# Designing an antibody Fv against a bacterial HicA-family addiction module toxin

Target sequence: MAKLPVISGAEAVKTFERAGWRRDRQRGSHVVMLKKGEMASLSVPQHRELAPGTLRSLIRAARMTVDEFADLL

Starting Fv, numbered sequentially along each chain: VH: EVQLVESGGGLVQPKGSLKLSCAASGFTFGFFRMNWVRQAPGKGLEWVARIDYSSDGGATYYADSVKDRFTISRDDSQSMLYLQMNNLKTEDTAMYYCVRRKVVVLGKKRIIILAYWGQGTLVTVSA VL: DIQMTQSTSSLSASLGDRVTISCRASQDINGKLNWYQQKPDGTVKVLIYYANSLYSGVPSRFSGSGSGTDYSLTISNLEQEDIATYFCQQYSEDSFTFGGGTKLEIK

The two are predicted to dock like this:
Amino acid sequence: MAKLPVISGAEAVKTFERAGWRRDRQRGSHVVMLKKGEMASLSVPQHRELAPGTLRSLIRAARMTVDEFADLL
Amino acid sequence: EVQLVESGGGLVQPKGSLKLSCAASGFTFGFFRMNWVRQAPGKGLEWVARIDYSSDGGATYYADSVKDRFTISRDDSQSMLYLQMNNLKTEDTAMYYCVRRKVVVLGKKRIIILAYWGQGTLVTVSA
Amino acid sequence: DIQMTQSTSSLSASLGDRVTISCRASQDINGKLNWYQQKPDGTVKVLIYYANSLYSGVPSRFSGSGSGTDYSLTISNLEQEDIATYFCQQYSEDSFTFGGGTKLEIK
Repeated sequence: MAKLPVISGAEAVKTFERAGWRRDRQRGSHVVMLKKGEMASLSVPQHRELAPGTLRSLIRAARMTVDEFADLL
Repeated sequence: EVQLVESGGGLVQPKGSLKLSCAASGFTFGFFRMNWVRQAPGKGLEWVARIDYSSDGGATYYADSVKDRFTISRDDSQSMLYLQMNNLKTEDTAMYYCVRRKVVVLGKKRIIILAYWGQGTLVTVSA
Repeated sequence: DIQMTQSTSSLSASLGDRVTISCRASQDINGKLNWYQQKPDGTVKVLIYYANSLYSGVPSRFSGSGSGTDYSLTISNLEQEDIATYFCQQYSEDSFTFGGGTKLEIK
């Protein structure tokens, strides 16, 4: 199993933007992201360090592999 | 399975032009920076060019030895990487490899590995 | 501008031998060094990353060591398929500098 990076919510948002997601709105400490052709949205907490489980769930919701995510960082 | 297949090499005269192609498969091409690396006969490996993600503006970078003569480009819809080589010189004679990196994460460290190489395509520049 | 030097350009050894290939960086690279194998047919594969980490699928007879400016690749129990040229390579960001290579032959 590929190990997850240790990153902030802001870093995750930028990485998802590189993967074609766009910021739609902010709800409190979360940035909501959408992508054309994807049914799900991403809700990215703006923590200084994302919990690994949270990051893994976001990557899966984005329909990416950890390898793809790591390259876009 | 990641696969990279180069084509378009051949024999060309000095000051000529040649366009190399690399067909990529087994991964989401648009999510990766792509590179060309070359190896002159009997010599070591030399990085030639890199192209960034289209979402980051698709910036291109070149070794000084090829700058202003070579143009790297990509077509993400076809999963293709290209290298347009103009004003070729005999010192451009080499095997040209299409290379995708892999980033390995160890805690907060990002380790960059040139993990995936094509078979190469030979370019010979001679009068 | 970091230069990588492999002082031994070719090396001959017997099957079963233990061989060490050296690589020196022109400045401290803090372990940011990878090792690659190029087979005679031109196929290039990564063996070791981050000085001493074994890449997936690489036999455990390969190992890496070193720090600072001095690094080594060790191959234990040489096998016929180990005939290849070995390159060290440093990275800083997305820039890459390779050593000149060490050609290994089995006598």

All structures and binding outcomes here come from computation, and none has been measured.

## VH G107E

Problem: What does G107E do in CDR-H3?

Solution: The variant ranks about level with the starting design, which remains the parent. VH G107 only grazes target P5 and V6, and glutamate finds no lasting partner. VH D56 loses its salt bridge to target R18, with no evident cost.

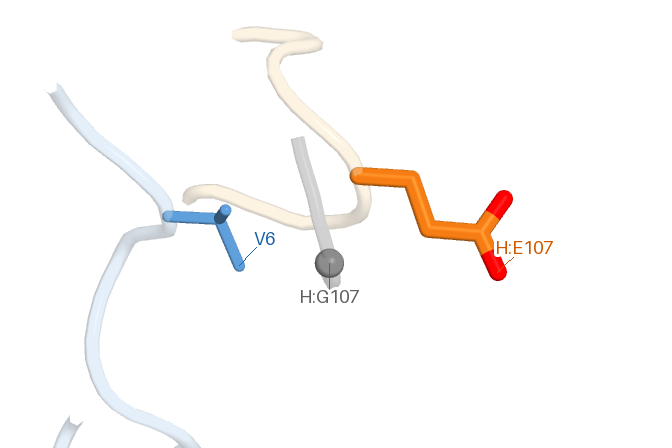
VH G107E near target V6, with old side chains gray, new ones orange and target residues blue. In every panel, a dashed line is a polar contact in that particular model; the discussion ignores those that don't recur across predictions.

## VH Y53F

Problem: How does removing a CDR-H2 hydroxyl with Y53F affect the ranking?

Solution: The variant ranks higher and becomes the parent. Phenylalanine gives up the hydrogen bond to the backbone of target D71 but still packs against D71 and L72, while VH R33 gains a bond to that backbone. The ring appears to matter more than the hydroxyl.

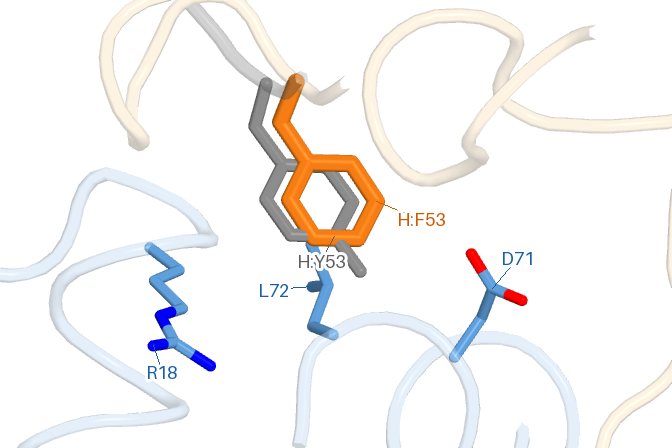
VH Y53F with target R18, D71 and L72.

## VH F31V, F32K and L106E

Problem: What follows from F31V and F32K in CDR-H1, with L106E in CDR-H3?

Solution: Predicted binding is weaker, so the parent stays. VH F31 covers target A19, M64, E68 and L72, whereas valine only brushes L72. VH K32 trades ring packing for a salt bridge to target D71, and VH E106 has no steady contact. The new charge pair probably cannot repay the lost aromatic surface.

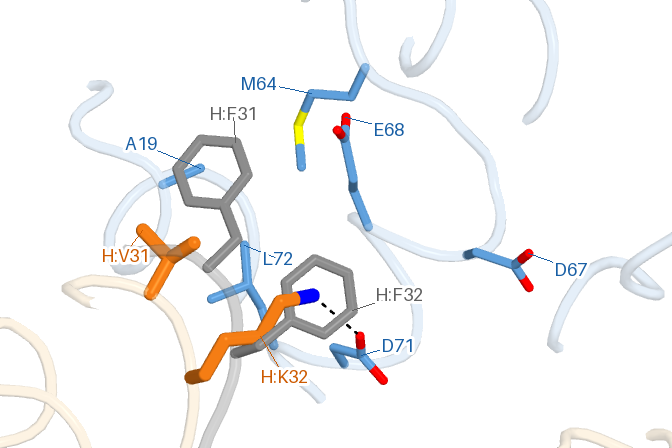
VH F31V and F32K with target A19, M64, D67, E68, D71 and L72.

## VH F31T, F32L and R33D

Problem: How do the neighboring replacements F31T, F32L and R33D fare?

Solution: This variant ranks far lower, with no reliable placement on the target. It removes both packing rings and puts a negative charge where VH R33 bonds to acidic target D71. Either change could be responsible.

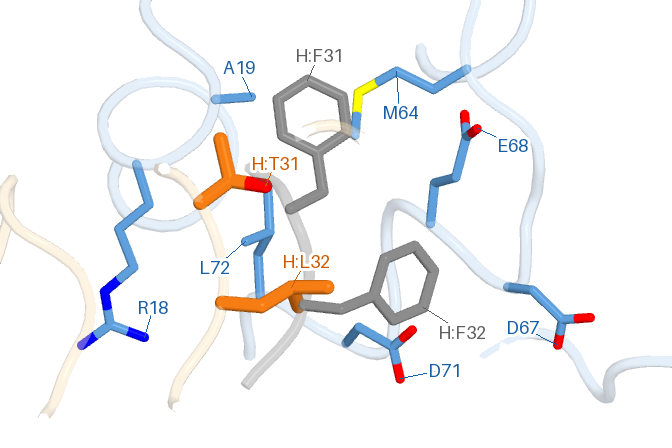
VH F31T and F32L with target R18, A19, M64, D67, E68, D71 and L72.

## VH R33Y, D56S and R100H

Problem: What happens when R33Y, D56S and R100H replace charged side chains?

Solution: Predicted binding is much weaker, and the modelled complex is uncertain. In the parent, VH R33 bonds to target D71, VH D56 pairs with target R18, and VH R100 with target D67. Losing these complementary charges together is a plausible cause.

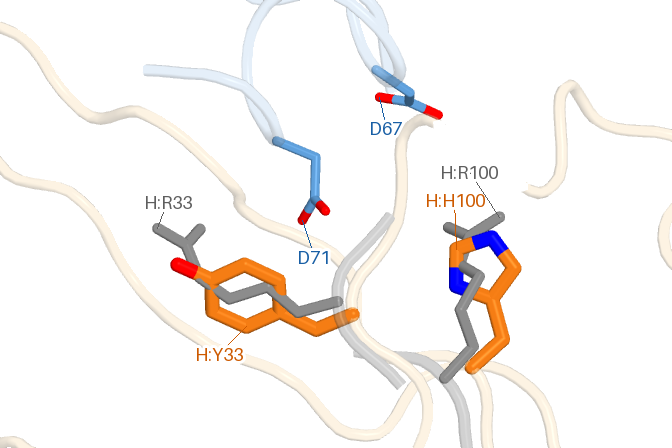
VH R33Y and R100H with target D67 and D71.

## VH F32L, R100L and R101H

Problem: What is the effect of combining F32L, R100L and R101H?

Solution: The result is a far poorer predicted binder that has no dependable docked position. The parent's VH F32 lies against target D67, E68 and D71, while VH R100 and R101 form salt bridges to D67 and D71. Leucine and mostly neutral histidine probably suit this acidic helix badly.

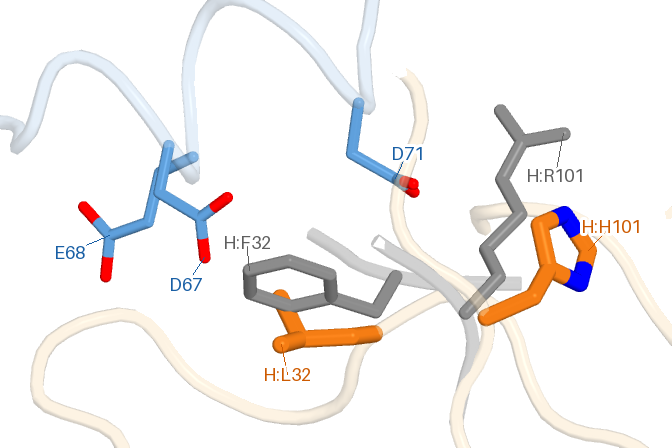
VH F32L and R101H, laid onto the parent's pose, with target D67, E68 and D71.

## VH T28E, F31L and V103I

Problem: Where do T28E, F31L and V103I place the design?

Solution: It ranks lower, and the parent stands. VH T28 hydrogen-bonds to target E68, but glutamate hardly reaches it and may be repelled. VH L31 loses target M64, and VH I103 keeps target A70 but loses its packing on D71. Their separate costs are unknown.

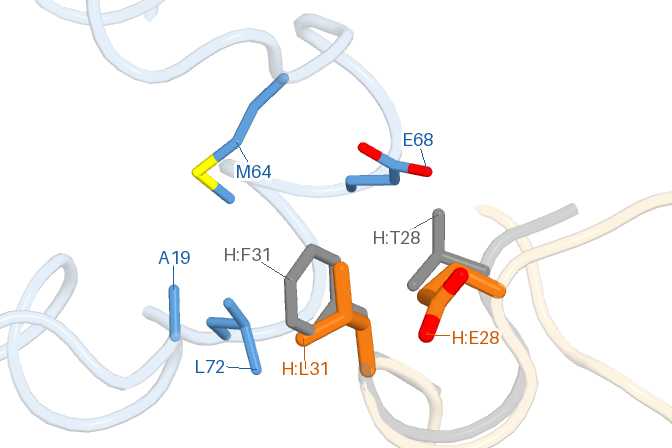
VH F31L and T28E with target A19, M64, E68 and L72.

## VH F31W

Problem: What does a larger ring, F31W, do in CDR-H1?

Solution: Predicted binding is stronger, and this variant is the new parent. Tryptophan keeps target A19, E68 and L72, though not M64. VH T28 loses its bond to target E68, but VH R100 gains a salt bridge to target D71 and VH R101 a bond to the backbone of target L73. The broad ring may help by reseating the loops.

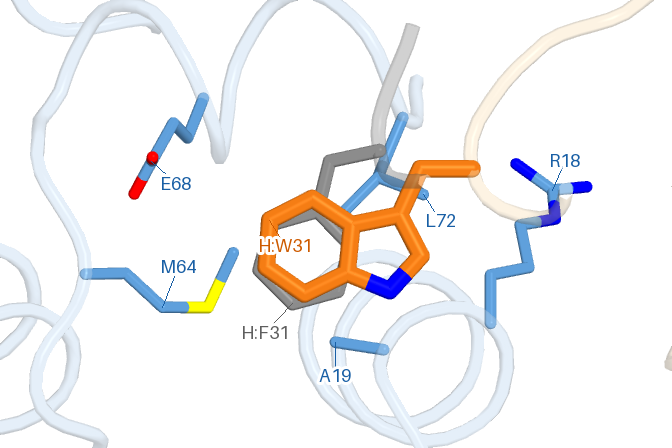
VH F31W with target R18, A19, M64, E68 and L72.

## VH K102H, V103F and R110L

Problem: How does CDR-H3 respond to K102H, V103F and R110L?

Solution: The variant ranks far lower and cannot be placed with confidence. The replacements remove the charges pairing VH K102 with target D71 and VH R110 with target E11. Phenylalanine may also crowd target A70 and D71, where VH V103 sits closely.

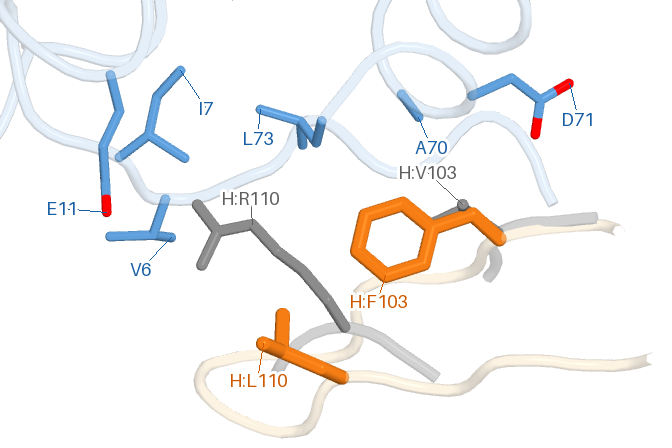
VH V103F and R110L with target V6, I7, E11, A70, D71 and L73.

## VH F32Y, S55V and V105I

Problem: What comes of F32Y, S55V and V105I, spread across the VH loops?

Solution: Together they give a better predicted binder, and all carry forward. VH Y32 adds a hydrogen bond to target D71, and VH V55 packs against target R18, which serine only skims. VH I105 extends beyond target P5 to K3 and A70. These small enlargements may improve the fit, but none is tested alone.

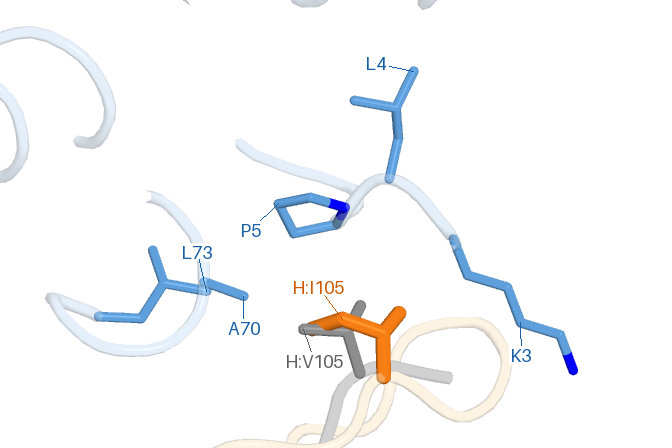
VH V105I with target K3, L4, P5, A70 and L73.

## VH F53D, K102L and G107I

Problem: How does F53D in CDR-H2 perform alongside K102L and G107I in CDR-H3?

Solution: Predicted binding is far weaker. VH D53 forms a salt bridge to target R18 but abandons L72, and VH W31 slips off target M64 and E68. VH L102 and I107 make little or no contact. The lost hydrophobic packing may outweigh the new charge pair.

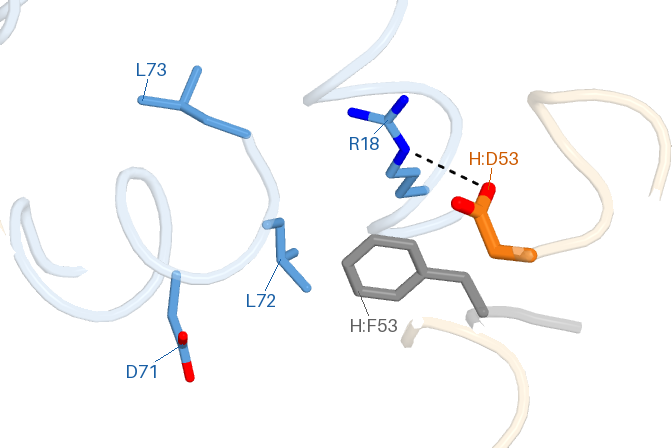
VH F53D with target R18, D71, L72 and L73.

## VH I105Y, G107S and R110E

Problem: What do I105Y, G107S and R110E do to CDR-H3?

Solution: The variant falls far below the parent in rank. VH Y105 trades target K3 for L73, and VH S107 remains peripheral. Reversing the charge of VH R110 forfeits its salt bridge to target E11 and its bond to the V6 backbone, perhaps the main loss.

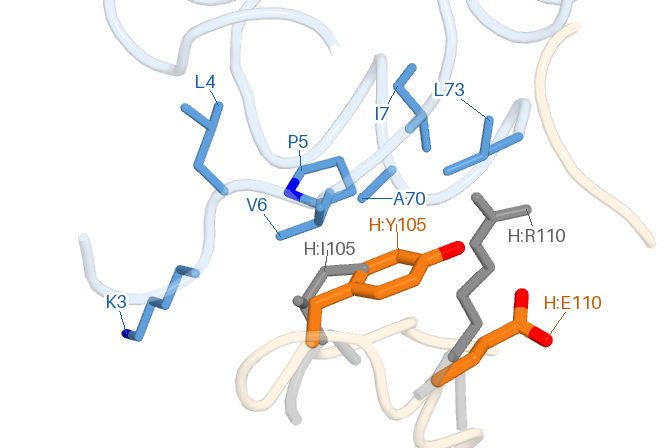
VH I105Y and R110E with target K3, L4, P5, V6, I7, A70 and L73.

## VH Y32W, F53Y and R110E

Problem: What results from pairing the ring replacements Y32W and F53Y with R110E?

Solution: This is a much poorer predicted binder, with no trustworthy pose. VH 32 loses the hydroxyl that bonds to target D71, VH 53 regains a hydroxyl it ranked higher without, and VH E110 may repel target E11. The blame cannot be divided.

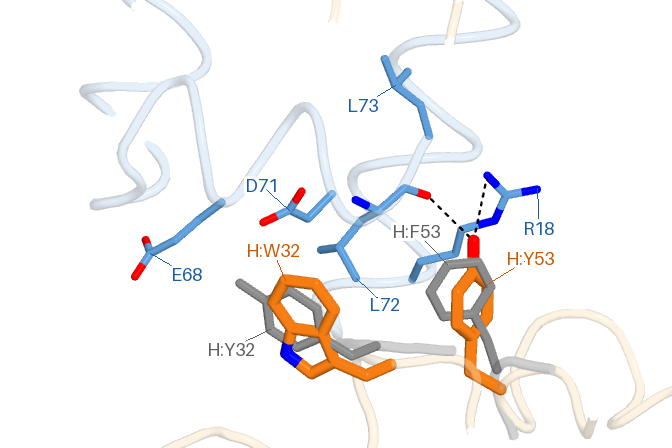
VH F53Y and Y32W with target R18, E68, D71, L72 and L73.

## VH V103P

Problem: What does V103P change in CDR-H3?

Solution: This replacement alone makes predicted binding far weaker. VH V103 packs against target A70 and D71, and its backbone hydrogen-bonds to D71. Proline keeps only the D71 packing, and VH R100 and R101 also lose bonds to that residue. Its missing amide hydrogen and rigid ring probably disrupt the loop's grip.

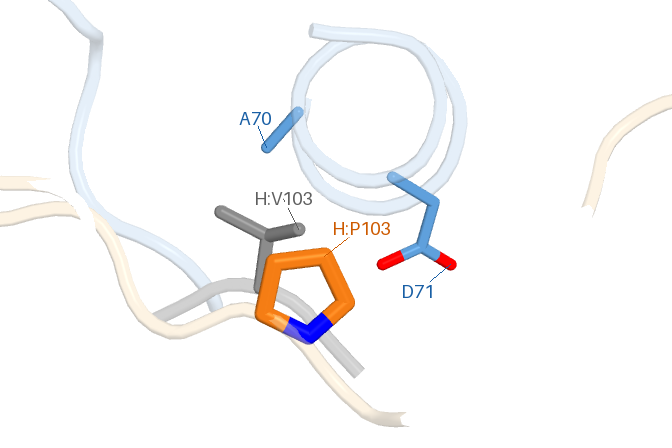
VH V103P with target A70 and D71.

## VH D52L, K102R and A115G

Problem: How does D52L in CDR-H2 fare with K102R and A115G in CDR-H3?

Solution: The variant ranks higher and takes over as parent. VH K102 scarcely reaches target D67 and D71, whereas arginine forms salt bridges to both, although VH Y32 and R100 lose bonds to D71. Arginine's broad charged tip may explain the gain. VH 52 and 115 have no steady target contact before or after, but could contribute indirectly.

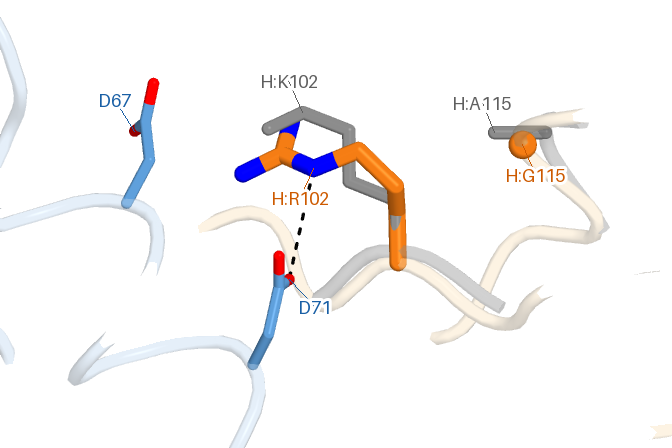
VH K102R and A115G with target D67 and D71.

## VH F53Y, I105V and R110K

Problem: What is the effect of the conservative replacements F53Y, I105V and R110K?

Solution: The variant ranks far lower, leaving the parent in place. VH Y53 adds bonds to the backbone of target D71 and L72, but VH V105 retreats from target K3, L4 and A70. VH K110 keeps target L73 while losing E11 and V6, suggesting that positive charge alone is insufficient there.

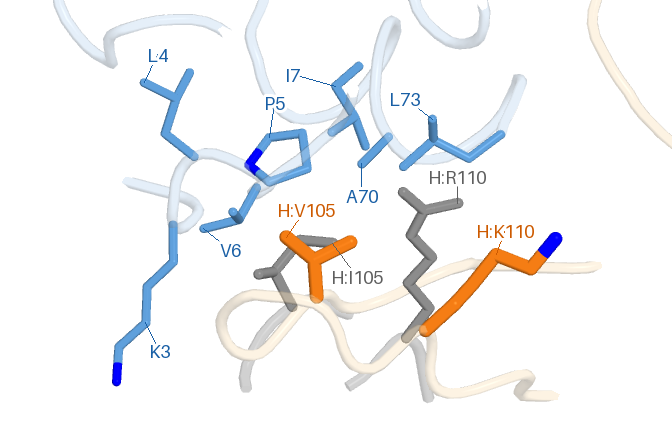
VH I105V and R110K with target K3, L4, P5, V6, I7, A70 and L73.

## What this target wants from a binder

The best design carries VH F31W, F32Y, D52L, Y53F, S55V, K102R, V105I and A115G, with VL unchanged. It ranks far higher than the start, and its predicted interface is confident.

Final sequence: VH: EVQLVESGGGLVQPKGSLKLSCAASGFTFGWYRMNWVRQAPGKGLEWVARILFSVDGGATYYADSVKDRFTISRDDSQSMLYLQMNNLKTEDTAMYYCVRRRVVILGKKRIIILGYWGQGTLVTVSA VL: DIQMTQSTSSLSASLGDRVTISCRASQDINGKLNWYQQKPDGTVKVLIYYANSLYSGVPSRFSGSGSGTDYSLTISNLEQEDIATYFCQQYSEDSFTFGGGTKLEIK

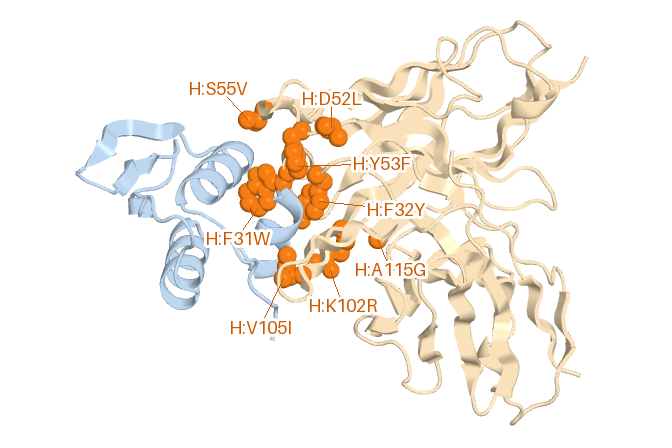
The final complex, with the target pale blue, the binder pale orange and side chains that differ from the start as orange spheres.

The predictions favor aromatic packing: VH W31 over target A19, M64, E68 and L72, VH Y32 against target D71, and VH F53 against target R18 and L72. VH V55 and D56 add packing and a complementary charge at target R18.

In CDR-H3, they favor arginine at VH 101 for the backbone of target D71 and L73, at VH 102 for target D67 and D71, and at VH 110 for target V6, E11 and L73. Valine suits VH 103, with its backbone free to bond to target D71, and isoleucine at VH 105 spans target K3, L4, P5 and A70.

The predictions argue against proline at VH 103. Less certainly, since these replacements come in groups, they disfavor shrinking VH 31, trading aromatic packing for a salt bridge, replacing VH R110, and removing positive charge near target D67 and D71.